Side-chain choices for a minibinder against an Acidaminobacter universal stress protein

The target is a nucleotide-binding universal stress protein of the UspA family from Acidaminobacter, possibly a single domain of it. The site lies toward its C-terminus, where a loop of basic and greasy residues leads into a polar helix. The structures are computed, and every statement about binding is a prediction from a modelled interface, with nothing measured.

Target sequence: MRKMLLPIDSKTVPEKVISYLKDFVPEMNYEVTLLNVISADRVRNNNEAGVVYAVPPLDLETPSKEMLAGFEEKLRAAGIDAITTMTVTGDPAESIVKIAESGGFHMIMMCTHGMGAAKRLLIGSVTNKVVHHSSVPVFVIRE

Starting binder: MIEISRKEYDRIFEKAEAEGELLKEEDGLLWYELDNKVLIISPPDSKYGPKELYIDIYDENDNLIQMLKVRKEDQ

In silico complex, binder last:
């Protein structure tokens, strides 16, 4: 059985993601791992904040699990059943690439993000970095 | 993906800075609009950006049309 990594940052499930997963999961014998990477709050500057150790009042794990459960529920309602969920903490692009490479994933599936001010649909920084650094194939979905 | 020299990279980046419009800066990457294209540039000496220098080019319909990467020896 082939493994696909699908990083998410919300419980909103794009219709195109459902469409592609119906092709890959039942038709091509894939299982999907939903991944949420918890990024340290305010910390694109990880070294300065020590945020992993300085966020005792914030429970980031519960919102992550709720996000994953909500996304999973919608996939199962659409008939997609071979699903696993995972939460990690770290830099999103680095974590995605590392997990895909070390976990024996066949592909990474990612969505693009729109740019509100520019009014053009543009690939986001995380997806851009994953595409440039991954040795695992990256399937990029445009919304 | 096409490999380019540092000189070619610098020329494209300088043109984007001089003639383009900066749309967004995120995670050490720069988005420029130039001639109805969008360039995503990994700039030199970015504190939070990738170590590799590259330029990705999207056409007016937001299709990726080029991935230009500076040769490792030219960085």
């Amino acid at each position: 059985m082939r493994k696909m990594l699908l990083p998410i940052d919300s419980k909103t499930v794009p219709e195109k993601v459902i469409s592609y997963l119906k092709d890959f999961v039942p038709e091509m014998n894939y299982e999907v791992t939903l991944l949420n990477v918890i990024s340290a709050d305010r910390v694109r500057n990880n070294n300065e904040a020590g945020v992993v150790y300085a966020v005792p009042p914030l429970d980031l794990e519960t919102p992550s699990k709720e996000m994953l459960a909500g996304f999973e529920e919608k996939l199962r309602a659409a008939g997609i059943d071979a699903i696993t969920t995972m939460t990690v903490t770290g830099d999103p692009a680095e974590s995605i690439v590392k997990i895909a490479e070390s976990g024996g994933f066949h592909m990474i599936m990612m969505c693009t993000h729109g740019m509100g001010a520019a009014k053009r649909l543009l690939i986001g920084s995380v997806t851009n970095k994953v595409v440039h650094h991954s040795s695992v194939p990256v399937f990029v979905i445009r919304e | 993906m096409i490999e380019i020299s540092r000189k070619e990279y610098d020329r494209i980046f300088e043109k984007a800075e001089a003639e383009g419009e900066l749309l967004k800066e995120e995670d050490g990457l720069l988005w420029y609009e130039l001639d109805n294209k969008v360039l995503i540039i990994s700039p030199p000496d970015s504190k939070y950006g990738p170590k590799e220098l590259y330029i990705d080019i999207y056409d007016e319909n937001d299709n990726l049309i080029q991935m230009l990467k500076v040769r490792k020896e030219d960085q």

The binder has 75 residues, and every residue mentioned with a higher number belongs to the target. Initially, binder Glu26 and Asp27 hydrogen-bond to target Ser125, Tyr54 and Asp56 lie against Asn128 and His132, and Asp62 forms a salt bridge with Arg120. Each variant adds mutations to the running best, beginning with this design.

The binder bearing W31Y and P50F is predicted to engage the target more tightly than the start. Tyr31, on a strand, gives up the tryptophan's packing but keeps a hydrogen bond to the Ile123 backbone and adds one to that of Ser125. In a loop, Pro50 touches Lys129 and His133, whereas Phe50 covers Ala93, Glu94, Val97 and His133, plausibly because the ring reaches further. Either could be responsible, and both carry forward.

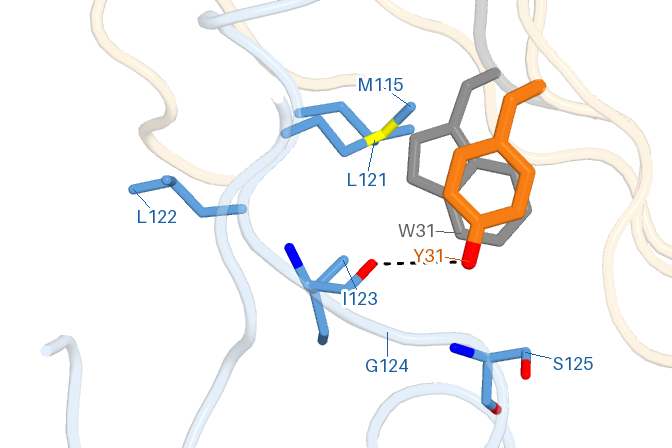
W31Y beside target Leu122, Ile123 and Ser125, with the old side chain gray, the new one orange and target residues blue. The close-ups each come from a single predicted structure, whose polar contacts are dashed; the text counts only contacts that most of the models share.

With V38A, E52D and Y54W, modelled binding moves upward from the running best. Tyr54 bonds to Asn128 and rests on His132; the larger Trp54 hydrogen-bonds to both and packs against them, Lys129 and His133. Asp52 turns a packing contact with His133 into a hydrogen bond, and Ala38 touches Leu122 as well as Arg120. The indole's broad coverage is an appealing explanation, though untested alone. All three stay.

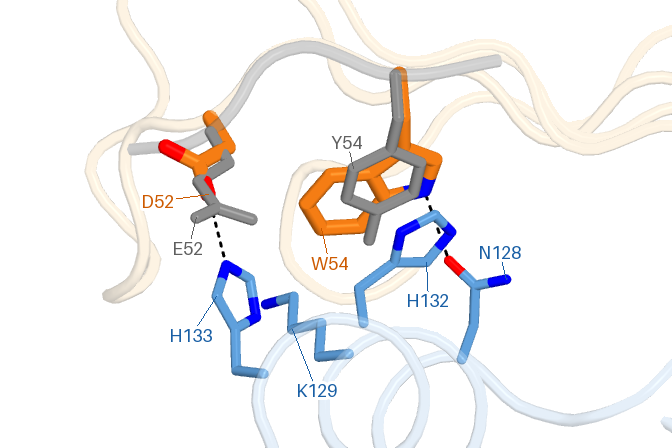
Y54W and E52D with target Asn128, Lys129, His132 and His133.

The I40Q, F50L variant is predicted to bind far less tightly than the running best. Gln40 keeps the isoleucine's contact with Asn128 and adds a bond to the Ile123 backbone, but Tyr31 loses both its backbone bonds. Leu50 also misses Lys129, which Phe50 now touches. The new polar contact apparently cannot pay for those losses.

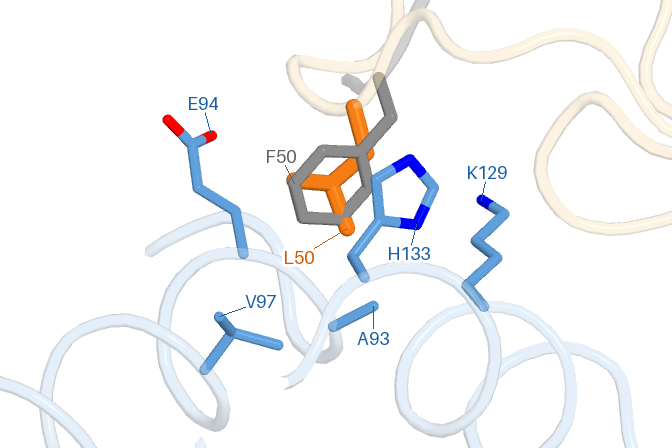
F50L with target Ala93, Glu94, Lys129 and His133.

In the model, the D62E, M67F variant badly underperforms the running best. The loop residue Asp62 packs along Arg120 to Leu122, pairs with the Arg120 charge and bonds to the Leu121 backbone. Of these, Glu62 keeps only the Leu121 packing, suggesting that an extra methylene misplaces the carboxylate. Phe67 adds Val131 to the methionine's His132 contact, without rescuing the variant.

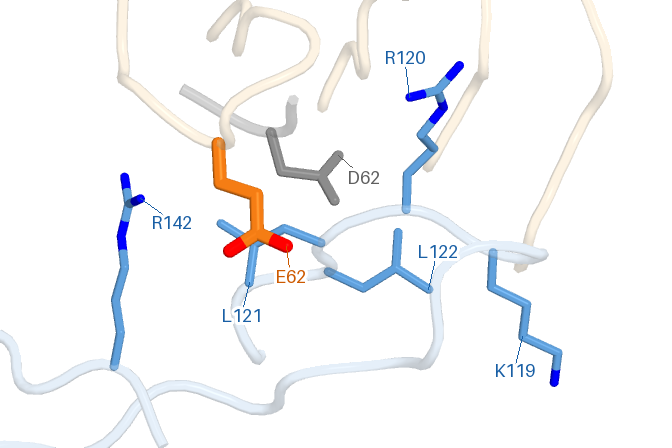
D62E with target Arg120, Leu121, Leu122 and Arg142.

Predicted binding is severely impaired with E26P and Y58L. Pro26 still touches Ser125 but loses the glutamate's hydrogen bonds to its side chain and backbone; proline also suits strands poorly. Leu58 only grazes Leu122, where Tyr58 packs steadily.

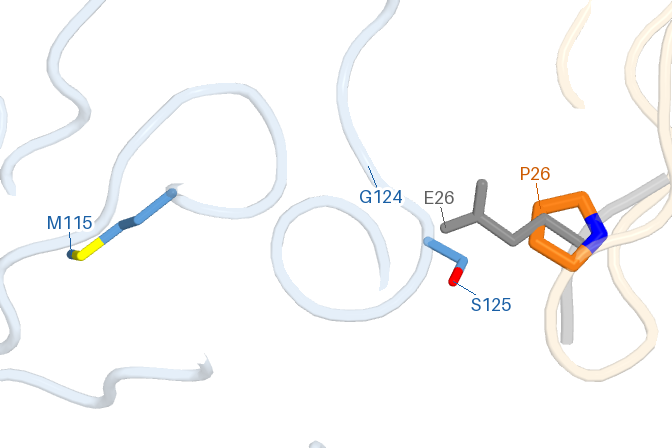
E26P with target Gly124 and Ser125.

For F13L, P43L and K51N, the computed outcome is an improvement. None of these positions, one helical and two in loops, holds a steady target contact before or after, and the only addition is Asp52 packing against His133. The contacts do little to explain the gain, but all three join the running best.

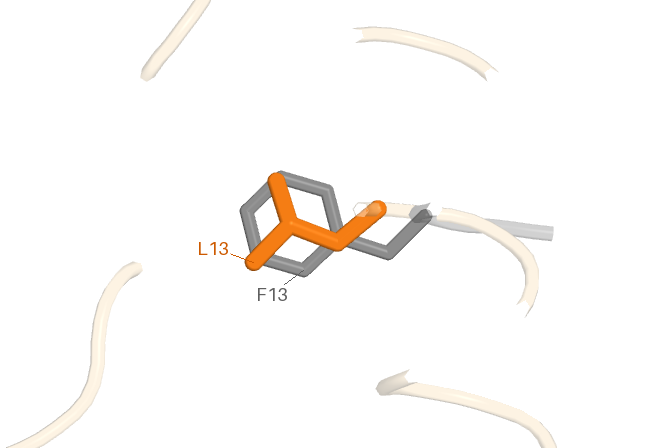
F13L, with no target residue close enough to be drawn.

The binder bearing E33M and D62E is expected to engage the target less tightly than the running best. Glu33 and Asp62 both form salt bridges with Arg120. Neutral Met33 has no steady contact, and Glu62 again loses its bridge, keeping just Leu121. Arg120 is left without either acid and near binder Lys24, a probable repulsion.

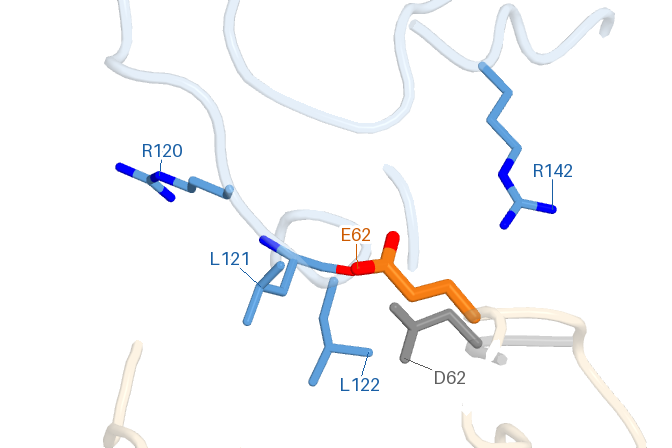
D62E with target Arg120, Leu121, Leu122 and Arg142.

After A38R, K47Q and F50V, modelled binding moves sharply downward. Ala38 fits against Arg120 and Leu122, while Arg38 hardly reaches either and brings positive charge to a basic loop. Val50 loses all the phenylalanine's contacts, presumably being too short. Gln47 gains a hydrogen bond to Asp91 where the lysine had no steady partner, but that does not compensate.

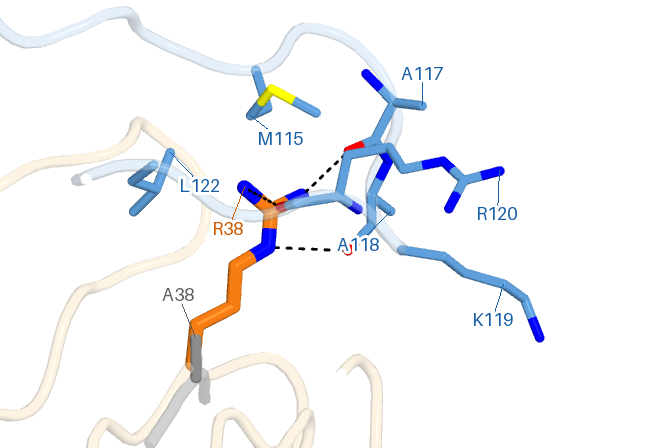
A38R with target Lys119, Arg120 and Leu122.

The complex with the D27H, A38S variant is predicted to be much weaker than the running best's. His27 preserves the aspartate's contacts with Ser125 and Lys129. Ser38 loses the alanine's packing, and Asp62 stops packing on Leu121. A hydroxyl may suit that greasy spot poorly, though removing a negative charge near Lys129 could matter too.

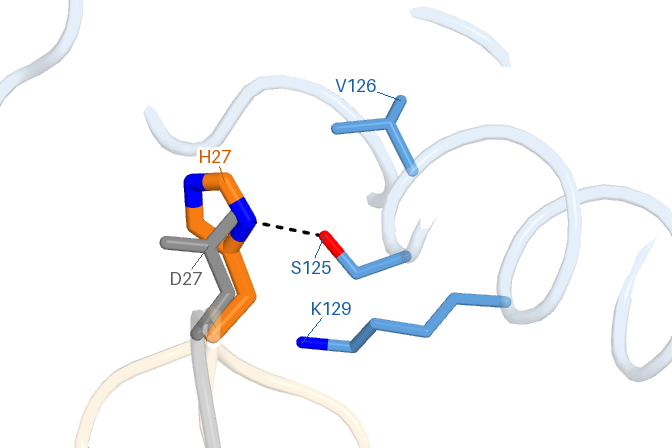
D27H with target Ser125, Val126 and Lys129.

The L29M, A38L, F50N variant falls far short of the running best in predicted binding. The model cannot place it reliably, so its new contacts are unknown. It disturbs three packing spots at once: Leu29 against Ser125, Asn128 and Lys129, the Ala38 contact with the target loop, and the Phe50 patch.

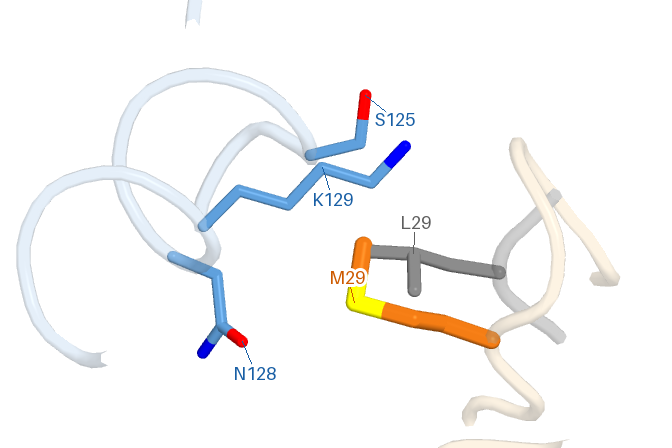
L29M with target Ser125, Asn128 and Lys129.

With E26D, L29F and Y58L, computed binding is heavily impaired. Phe29 touches the same residues as the leucine, but Asp26 bonds to the backbone of Ser125 instead of its side chain, and Asp27 lets go of that serine. A shorter acid or a bulkier neighbor may upset this cluster. Leu58 again gives up firm packing on Leu122.

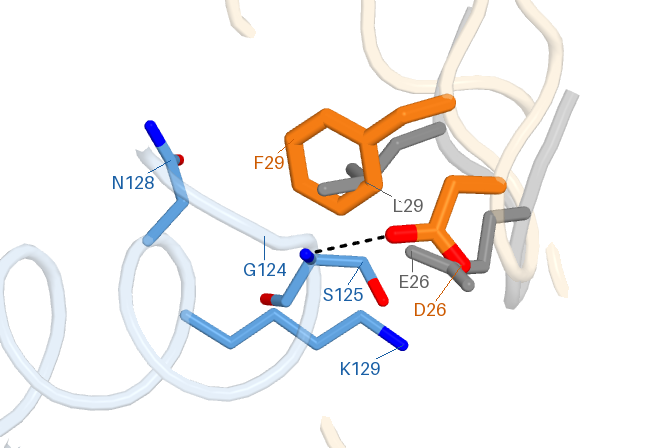
L29F and E26D with target Ser125, Asn128 and Lys129.

S46E and D56N bring essentially no change in predicted engagement. Position 46 has no steady contact either way. Asn56 loses packing on His132 but keeps the aspartate's hydrogen bonds to it and Asn128, adding one to the Asn128 backbone. Charge therefore seems dispensable here. The running best stays as it is.

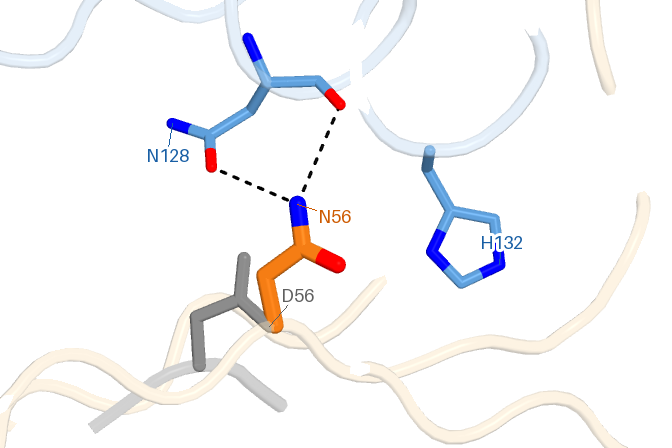
D56N with target Asn128 and His132.

The binder bearing K37G, W54L and D56S is modelled to engage the target far less tightly than the running best. Leu54 keeps only His132 packing and cannot make the indole's hydrogen bonds, a likely cost. Ser56 still bonds to Asn128 and His132 but no longer packs. Gly37 removes a faint Arg120 contact and may loosen its strand.

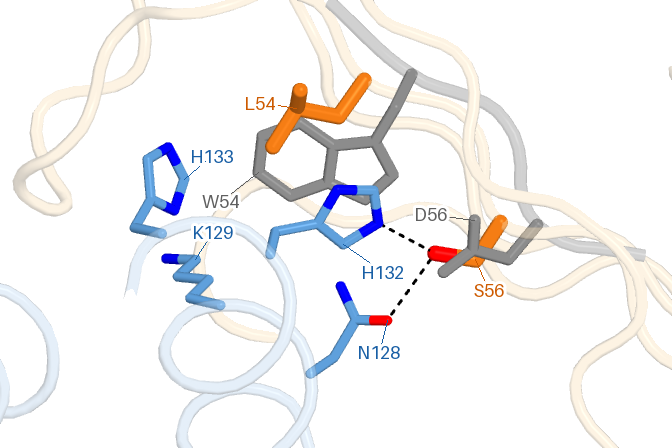
W54L and D56S with target Asn128, Lys129, His132 and His133.

Following Y48A and D59W, predicted binding drops steeply. The original loop residues both bond through their backbones, Tyr48 to Lys129 and Asp59 to Arg120. Ala48 merely brushes Asp91 and Glu94, and Trp59 holds no steady contact. The original side chains may help shape the loops that present those bonds.

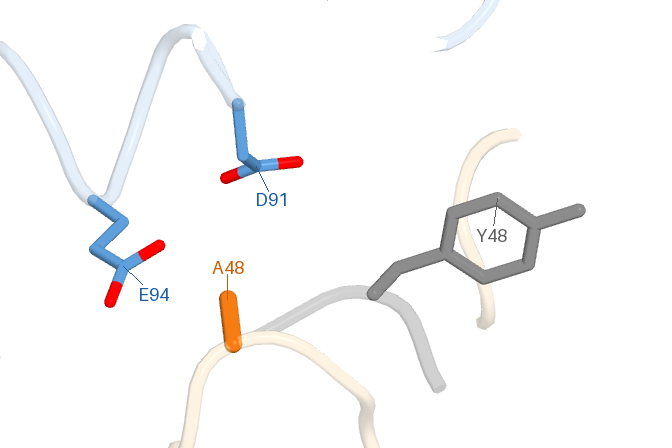
Y48A near target Asp91 and Glu94, with the old binder laid onto the new pose.

The E26M, E33D variant is computed to bind less tightly than the running best. Met26 loses the glutamate's hydrogen bond and scarcely touches Ser125. Asp33 keeps its charge but loses the Arg120 salt bridge, suggesting that this position needs glutamate's reach.

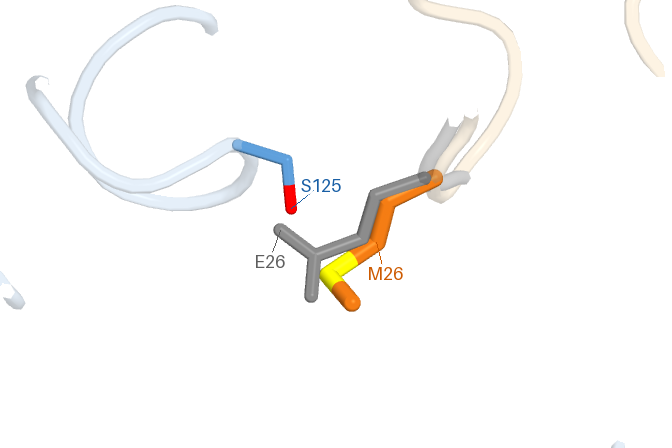
E26M with target Ser125.

The A38Q, E60K, N63Q variant greatly underperforms the running best in the model. Gln38 keeps Arg120 and bonds to its backbone but loses Leu122, while Asn36 and Asp59 lose their bonds to Arg120, perhaps through crowding. Lys60 reverses a charge that lightly touched Arg120 and has no steady contact. Position 63 remains marginal against Arg142.

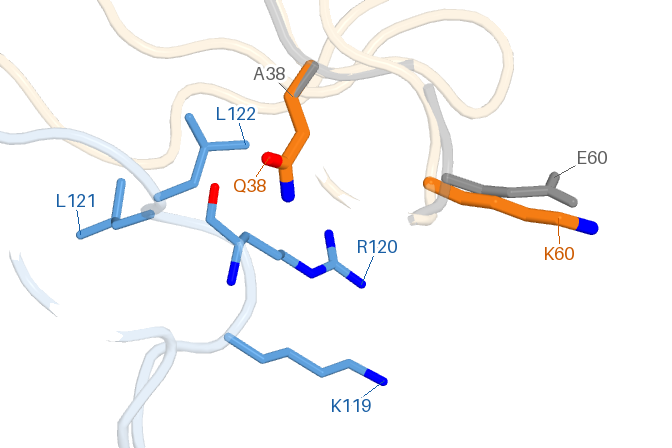
A38Q and E60K with target Lys119, Arg120, Leu121 and Leu122.

Binding-wise, the L29A, G49D, F50D variant is predicted to be much worse. No trustworthy pose emerges, so the explanation rests on the old contacts. Ala29 removes most of a side chain that packs on the target helix, and the two aspartates replace a glycine and a packed ring near acidic Asp91 and Glu94, where repulsion is plausible.

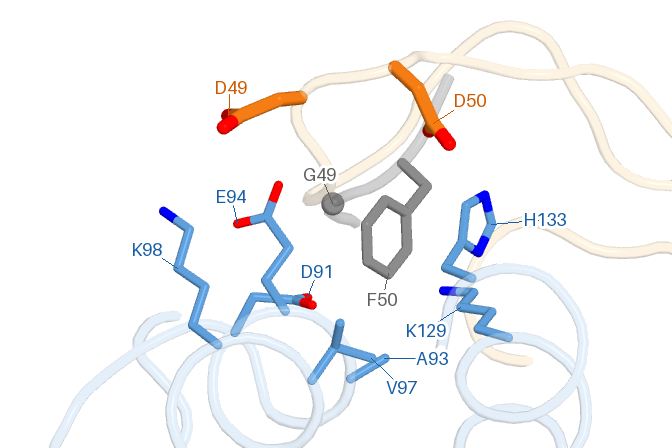
F50D and G49D near target Asp91, Ala93, Glu94 and His133, with the variant laid onto the earlier design's pose.

The overall best carries F13L, W31Y, V38A, P43L, P50F, K51N, E52D and Y54W. Its interface is modelled with confidence, and its predicted binding is far better than the start's.

Final binder: MIEISRKEYDRILEKAEAEGELLKEEDGLLYYELDNKALIISLPDSKYGFNDLWIDIYDENDNLIQMLKVRKEDQ

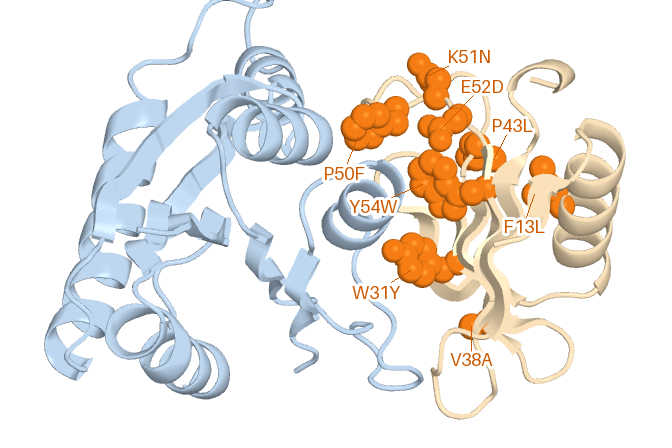
The final complex, with the target pale blue, the binder pale orange and side chains that differ from the start as orange spheres.

Since the mutations all come in groups, the preferences at individual positions are inferences. Along the target helix, the predictions favor broad aromatic coverage, with binder Trp54 across Lys129, His132 and His133 and Phe50 reaching Ala93 and Glu94. Around these they favor Leu29 for packing, Asp52 at His133, and a hydrogen-bonding Asp or Asn at 56. Target Ser125 and the preceding backbone are best served by Glu26, Asp27 and Tyr31.

At the target's basic loop, they favor acids of particular lengths for Arg120, long Glu33 and short Asp62, with small, nonpolar Ala38 and aromatic Tyr58 against Leu122. They argue against long or polar residues at 38, smaller replacements for the rings at 50 and 54, positive charge near Arg120, acids facing Glu94, and disturbing the loop residues Tyr48 and Asp59.